# Editing a nanobody against the flagellar secretion chaperone FliS

Target, FliS from Halanaerobiales: MRKKGAYQQYKDVQIKTANQGKLLLMLYQGCIKFLGLAIKCINDKDFEGANNYLQRARKVINELMSSLNMQQGGEIAENLAMLYEYMNHQLIQANIHKDTEKIKFVKKLLLQLLEAWQEIINGSNTEENIDTNLSINI

Starting nanobody, numbered sequentially along the chain: EVKLVESGGGLVQPGGSLRLSCAASGSTSSFLAMGWYRQTPGKQRDLVADIFPLGLTNYGDSVKGRFTISRDNTKNTVYLQMNSLKPEDTAVYYCYGIIQVTDQYWGQGTQVTVSS

This is the structural model for those sequences.
């Protein structure tokens, strides 16, 4: 019973329905894909392509940020908003400086978040221990 | 204003352990991220570890599995547990922090020396 209550609290931050959960995962996966393509473009000296993929990635991050339930999400929503804003800033700087290390760092953060969201959406058994690698209960 | 103060450095034998602490003062805002870089003479600072909200962490390749970063948000303090220390870990360890999105702050550094 407490396990479902905790999952519902986290779902209230950004997903309330199965359709919203599926969309959230697709947005994360799409963003991660665009970041990978941007890295490849920079390595190939295709800076116009890199700019296009980084702009697409930032649009996804902005959609994720705008979909946060700041009124009901509490500290989790605030932490996610701070993370998304940080990622957005890092990708702007990465595009200016063609810095693939900043892109890789943002991609790593998104992969960690994606893994946590997949567990929440798939009804993982992690709520038996509230302390996870992502420490969602801050 | 904002100050980061490291502690816990020192001399330790190979295979030993140290726990570094970094306490932040002078800030009214929570840190987005806190962490550690290290520097040997003549080289640039290398990422050791950092911790972001929701428990997101990053480690340098050379310290993975040996070092553990943790954070006490109620005290604005970050800790670095360093196990299985090697002579190659000898460096000045700098605490750093990010407030909001863009404001980065650095401590003065604490020396860690691993030798027999």
């Amino acid at each position: 019973m407490r396990k479902k209550g905790a999952y519902q609290q986290y779902k209230d931050v950004q997903i309330k329905t199965a359709n919203q959960g599926k969309l959230l995962l697709m947005l994360y996966q799409g963003c991660i894909k665009f970041l990978g393509l941007a890295i490849k473009c920079i390595n190939d000296k295709d800076f116009e392509g890199a700019n296009n993929y980084l702009q697409r990635a930032r649009k996804v991050i902005n959609e994720l940020m705008s979909s946060l339930n700041m009124q009901q999400g509490g500290e989790i929503a605030e932490n996610l908003a701070m993370l998304y804003e940080y990622m957005n800033h890092q990708l702007i700087q990465a595009n200016i400086h063609k810095d693939t290390e900043k892109i890789k760092f943002v991609k790593k953060l998104l992969l960690q978040l994606l893994e946590a969201w997949q567990e929440i959406i798939n009804g993982s058994n992690t709520e038996e221990n509230i302390d996870t690698n992502l420490s969602i209960n801050i | 204003e904002v100050k980061l103060v490291e502690s816990g450095g020192g001399l330790v034998q190979p295979g030993g352990s140290l726990r570094l602490s970094c306490a932040a003062s002078g800030s009214t805002s929570s840190f987005l991220a806190m962490g550690w870089y290290r520097q040997t003479p003549g080289k640039q600072r290398d990422l050791v570890a950092d911790i972001f909200p929701l428990g997101l962490t990053n480690y340098g390749d050379s310290v993975k599995g040996r070092f553990t970063i943790s954070r006490d948000n109620t005290k604005n303090t970050v800790y670095l547990q360093m196990n299985s220390l090697k002579p190659e870990d000898t460096a000045v360890y700098y605490c750093y922090g990010i407030i909001q999105v863009t404001d980065q702050y650095w401590g003065q550094g604490t020396q860690v020396t691993v030798s027999s």

Every structure and binding outcome here is a computed prediction, with no measured affinity behind it.

## Valine in place of Asn58

Problem: How does the starting nanobody, our baseline, fare with valine in place of Asn58 in its CDR2 loop?

Solution: The mutant is predicted to bind worse and is dropped. Valine trades a polar amide for a branched hydrocarbon, but neither design docks reliably, so contacts cannot explain the result.

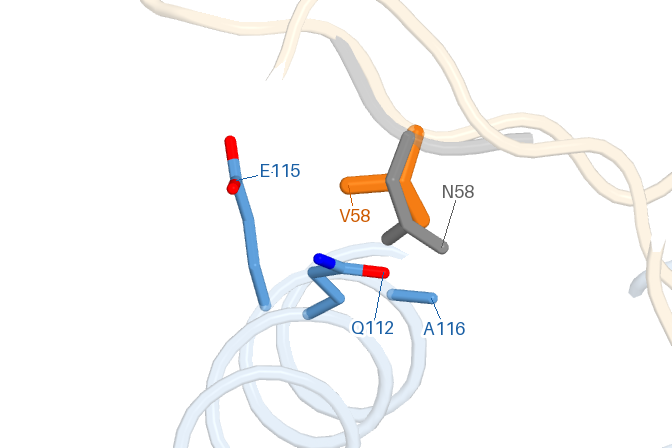
Valine in place of Asn58 with target Gln112, Glu115 and Ala116, the old binder overlaid on the new pose (old side chain gray, new orange, target residues blue). The close-ups each come from a single predicted structure, whose polar contacts are dashed; the discussion ignores those that don't recur across predictions.

## Isoleucine in place of Phe52 and Pro53, phenylalanine in place of Leu54

Problem: What if the binder's CDR2 takes isoleucine in place of both Phe52 and Pro53, and phenylalanine in place of Leu54?

Solution: This mutant scores below the baseline, which stays. The stretch remains hydrophobic and the pose uncertain, and no single edit can be blamed.

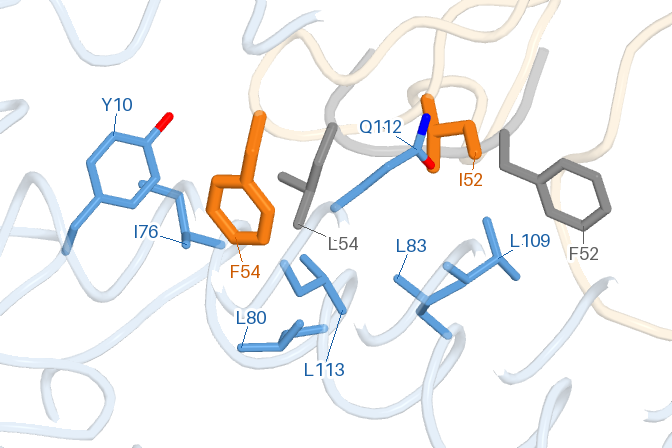
The edits at 52 and 54, with target residues including Leu80, Leu83 and Leu109.

## Tyrosine in place of Ile98

Problem: What does tyrosine in place of Ile98 do in the binder's CDR3?

Solution: It is expected to hurt, so Ile98 stays. Tyrosine offers a ring and a hydroxyl, but without a trustworthy pose neither can be assigned a partner.

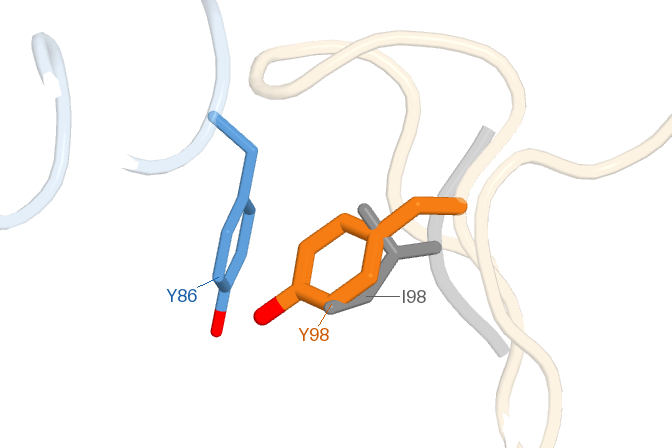
Tyrosine in place of Ile98, with target Tyr86.

## Leucine, glycine and methionine in place of Phe52, Leu54 and Asn58

Problem: How does the binder respond to leucine in place of Phe52, glycine in place of Leu54 and methionine in place of Asn58?

Solution: Predicted binding is worse, and the edits are discarded. CDR2 gives up an aromatic ring and gains a flexible glycine, though the unresolved docking leaves the cause unknown.

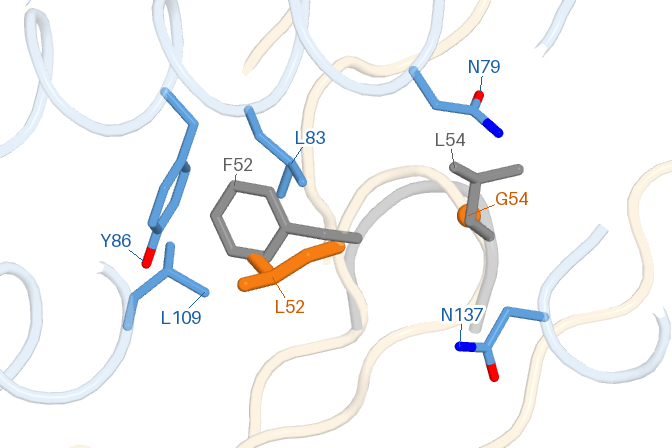
The edits at 52 and 54 with target residues including Asn79, Leu83 and Tyr86, the old binder overlaid on the new pose.

## Tyrosine, asparagine and glutamine in place of Phe52, Gly55 and Leu56

Problem: What follows from tyrosine in place of the binder's Phe52, asparagine in place of Gly55 and glutamine in place of Leu56?

Solution: The mutant scores below the baseline and is set aside. All three edits make CDR2 more polar, and no dependable binding mode emerges to interpret.

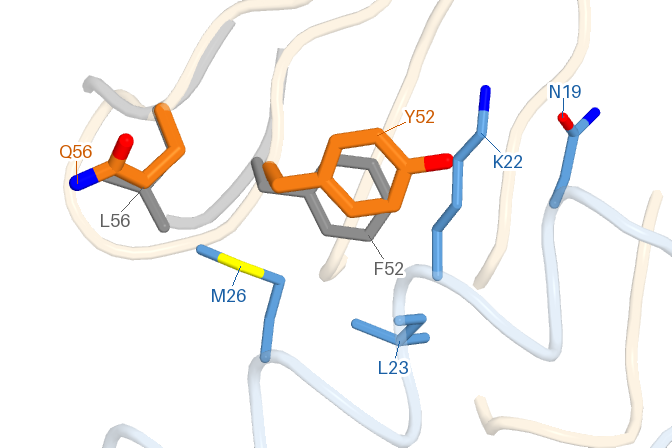
The edits at 52 and 56 with target Asn19, Lys22, Leu23 and Met26, the old binder overlaid on the new pose.

## Aspartate in place of Asn58

Problem: What happens with aspartate in place of the binder's Asn58?

Solution: The mutant is predicted to bind worse, so asparagine remains. Aspartate adds negative charge with little change in shape, but both poses are too uncertain to interpret.

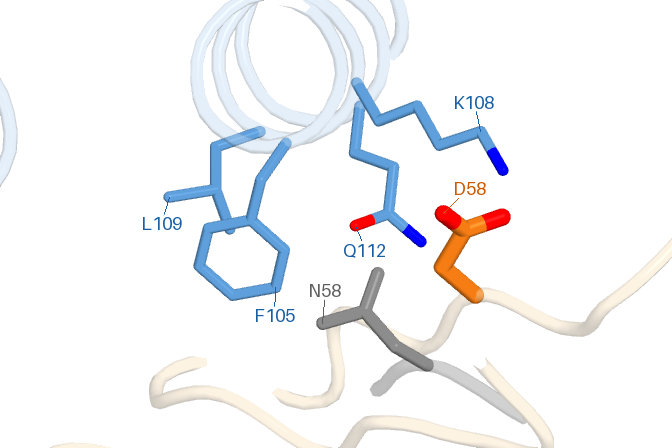
Aspartate in place of Asn58, with target Phe105, Lys108, Leu109 and Gln112.

## Tyrosine in place of Phe52

Problem: How does tyrosine in place of the binder's Phe52 fare alone?

Solution: It is expected to hurt, and Phe52 is retained. The only addition is a hydroxyl, whose surroundings are unknown while neither design settles on the target.

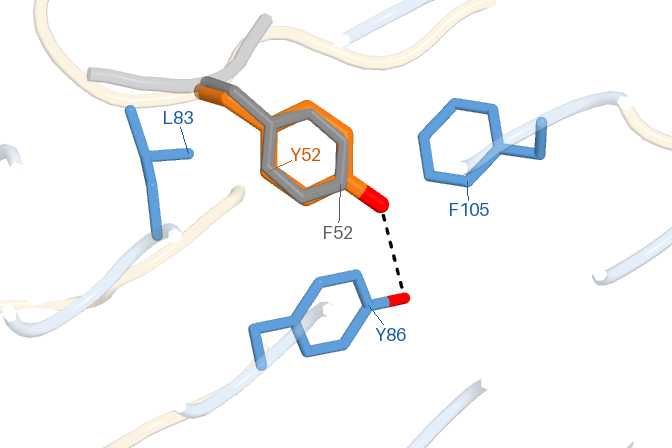
Tyrosine in place of Phe52, with target Leu83, Tyr86 and Phe105.

## Proline in place of Val101

Problem: What is the effect of proline in place of Val101 in the binder's CDR3?

Solution: The mutant is predicted to bind better and becomes the baseline. A credible pose now appears, with Pro101 resting against target His89. Proline restricts the backbone, so it may hold CDR3 in a shape that suits this helical surface.

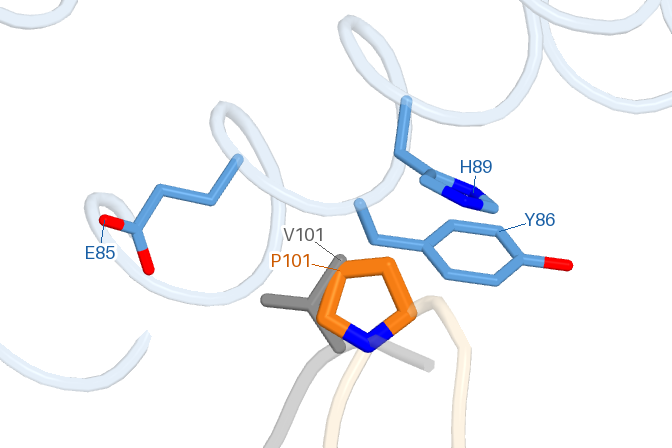
Proline in place of Val101, with target Glu85, Tyr86 and His89.

## Tyrosine in place of Pro101

Problem: And with tyrosine in place of the binder's Pro101?

Solution: This scores below the baseline, so proline stays. The pose that set position 101 against target His89 is no longer reliable. Neither valine nor the larger tyrosine supports it, suggesting that proline's compact, rigid ring matters more than bulk.

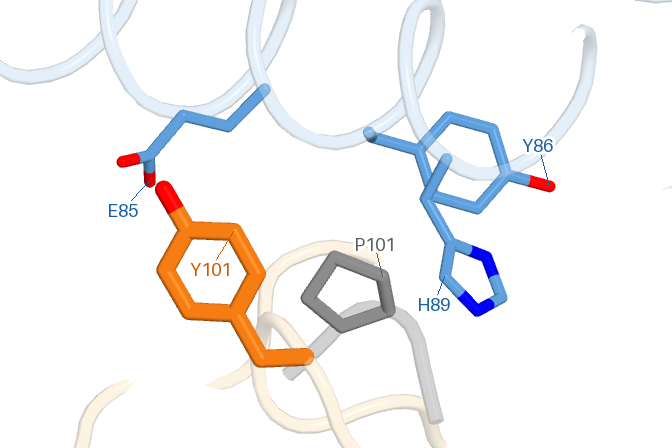
Tyrosine in place of Pro101 with target Glu85, Tyr86 and His89, the mutant overlaid on the earlier pose.

## Tyrosine, phenylalanine and histidine in place of Gly55, Leu56 and Asn58

Problem: What if the binder's CDR2 carries tyrosine in place of Gly55, phenylalanine in place of Leu56 and histidine in place of Asn58?

Solution: Predicted binding is about the same, and the baseline stands. His58 keeps asparagine's contact with target Phe105, reaches Lys108 and hydrogen-bonds to Gln112. However, Tyr55 has no lasting contact, whereas Gly55 bonded backbone to backbone with target Asn137. Phe56 retains target Leu83, Gln112 and Leu113 but loses Leu109.

Elsewhere, binder Phe52 leaves target Leu109, binder Leu54 leaves target Ile138, and binder Thr57 loses its backbone hydrogen bond to target Gln112. Gains and losses appear to cancel.

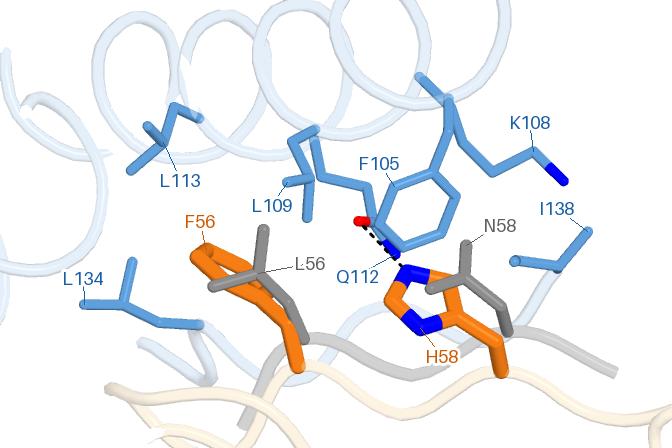
The edits at 56 and 58, with target residues including Phe105, Lys108, Leu109 and Gln112.

## Lysine in place of Thr57

Problem: What does lysine in place of Thr57 do in the binder's CDR2?

Solution: It is expected to help, and the mutant becomes the baseline. Both residues hydrogen-bond to target Gln112 through their backbone, while binder Leu54 loses its contact with target Ile138. The contacts do not explain the gain.

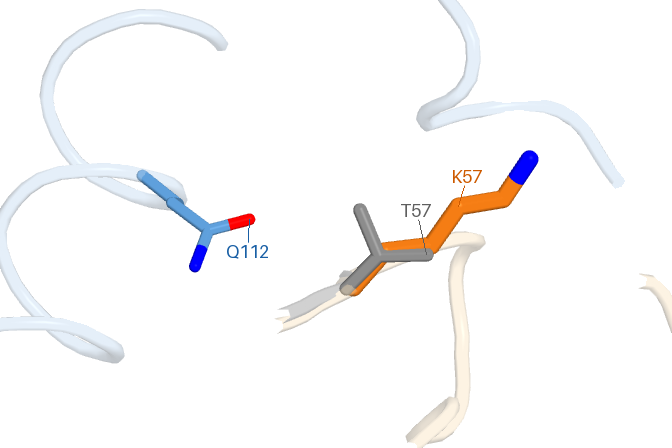
Lysine in place of Thr57, with target Gln112.

## Methionine in place of Ile98

Problem: How does methionine in place of Ile98 fare in the binder's CDR3?

Solution: The mutant scores below the baseline and is not kept. Either side chain lies against target Tyr86, but binder Asn58 loses a hydrogen bond to target Gln112 and binder Thr102 parts from target His89. These indirect losses may account for the decline.

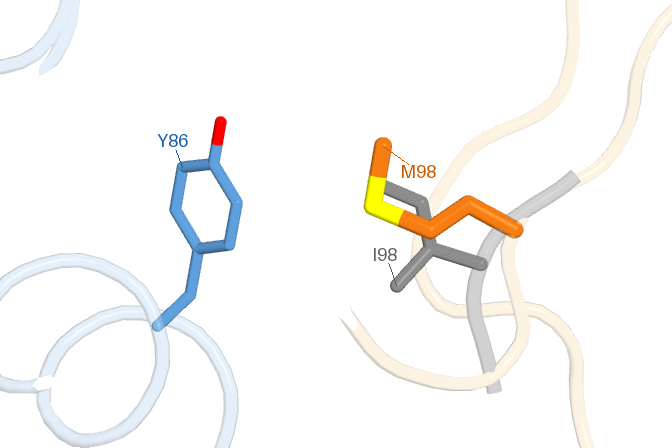
Methionine in place of Ile98, with target Tyr86.

## Lysine, valine and methionine in place of Ser30, Pro53 and Ile98

Problem: What comes of lysine in place of the binder's Ser30 in CDR1, valine in place of Pro53 in CDR2 and methionine in place of Ile98 in CDR3?

Solution: The mutant is predicted to bind far better, and all three edits enter the baseline. Ser30 had no stable partner, whereas Lys30 forms a salt bridge with target Glu75, hydrogen-bonds to Asn79 and lies against Met82. Lysine's charged tip and long hydrocarbon stem suit such a mixed patch.

Val53 touches target Asn79 and Leu83 as proline did, and Met98 keeps target Tyr86. Binder Leu32 gains target Leu83, while binder Thr102 loses target His89. Since Met98 alone scores below the same baseline, Lys30 or Val53 probably contributes, but neither is tested separately.

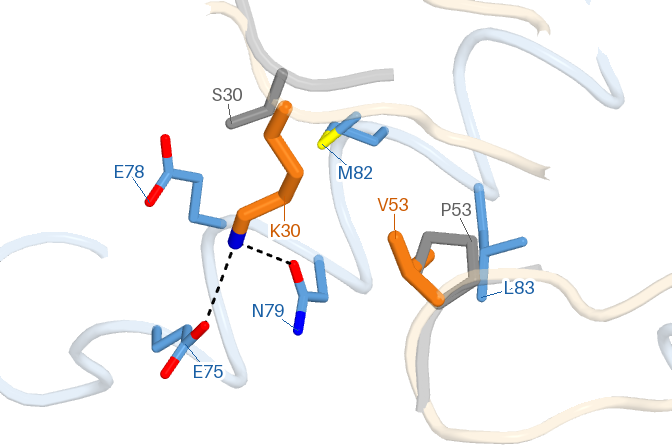
The edits at 30 and 53, with target Glu75, Glu78, Asn79, Met82 and Leu83.

## Tyrosine in place of Leu32 and Leu54, isoleucine in place of Leu56

Problem: How does the binder fare with tyrosine in place of both Leu32 in CDR1 and Leu54 in CDR2, plus isoleucine in place of Leu56?

Solution: Predicted binding is far worse, so the leucines stay. In the baseline, Leu32 meets target Met82, Leu83 and Tyr86; Leu54 meets Asn79, Leu80 and Leu83; and Leu56 meets Leu83, Leu109, Gln112 and Leu113. The mutant has no reliable pose. Bulky tyrosines and isoleucine's different branching may disrupt the fit around target Leu83, though their shares cannot be separated.

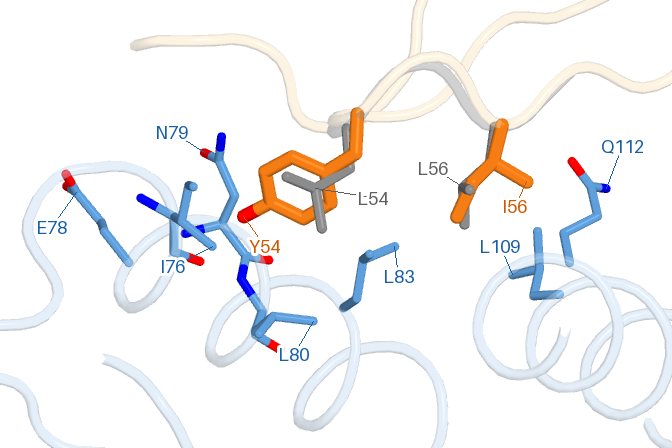
The edits at 54 and 56 with target residues including Leu80, Leu83 and Leu109, the mutant overlaid on the earlier pose.

## Isoleucine in place of Leu32, methionine in place of Leu56 and Ile99

Problem: What about isoleucine in place of the binder's Leu32, with methionine in place of both Leu56 and the CDR3 residue Ile99?

Solution: Together they are expected to hurt, and the baseline holds. Ile32 and Met56 keep the leucines' target partners, Met99 loses isoleucine's faint contact with target Met82, and binder Asn58 gains a hydrogen bond to target Lys108. These small changes do not clearly explain the decline; the new shapes may simply fit less snugly.

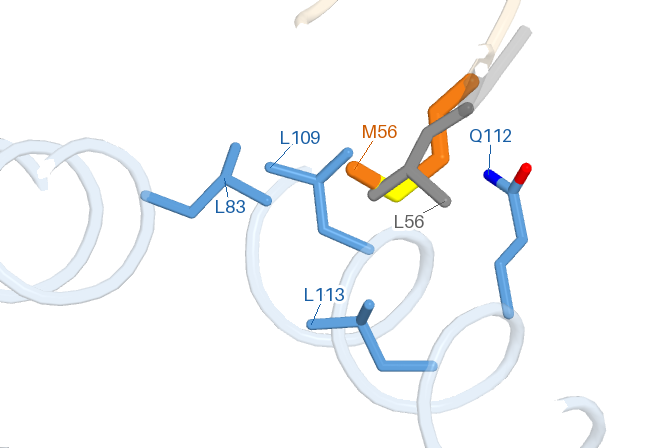
Methionine in place of Leu56, with target Leu83, Leu109, Gln112 and Leu113.

## Glutamine in place of Asp50

Problem: What does glutamine in place of Asp50 do in the binder's CDR2?

Solution: The mutant scores level with the baseline, so Asp50 remains. Both residues only graze target Phe105, which may be why removing the charge matters little. Binder Asn58 gains a hydrogen bond to target Lys108 without a predicted benefit.

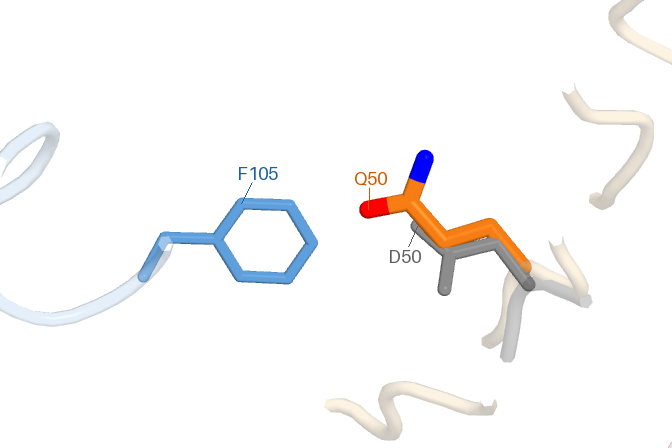
Glutamine in place of Asp50, with target Phe105.

## The resulting design and what FliS asks of a binder

The best design carries Lys30, Val53, Lys57, Met98 and Pro101. It has a confidently modelled interface and is predicted to bind far better than the start.

Its sequence: EVKLVESGGGLVQPGGSLRLSCAASGSTSKFLAMGWYRQTPGKQRDLVADIFVLGLKNYGDSVKGRFTISRDNTKNTVYLQMNSLKPEDTAVYYCYGMIQPTDQYWGQGTQVTVSS

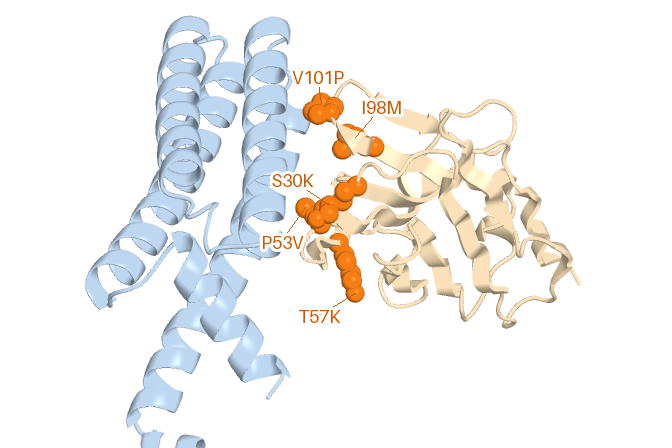
The final complex, target pale blue and binder pale orange, with side chains that differ from the start as orange spheres.

The predictions favor a hydrophobic cluster against the target's helices. Binder Leu32, Phe52, Val53, Leu54 and Leu56 all converge on target Leu83, with Phe52 also covering Tyr86, Phe105 and Leu109. In CDR3, they favor a rigid proline at 101 against target Tyr86 and His89. Binder position 98 also meets Tyr86 with a hydrophobic side chain, though methionine shows no advantage by itself.

Around this cluster, the favored design places a long, positive side chain at 30 beside target Glu75 and Asn79. Its Lys57 holds target Gln112 through the backbone, and its Asn58 rests on target Phe105.

The predictions argue against valine or tyrosine at binder position 101, and against replacing the leucines at 32, 54 and 56 in the combinations tried, especially the one with two tyrosines. An added hydrogen bond from binder position 58 does not guarantee a predicted gain, so the fit of the hydrophobic cluster is the first thing to preserve.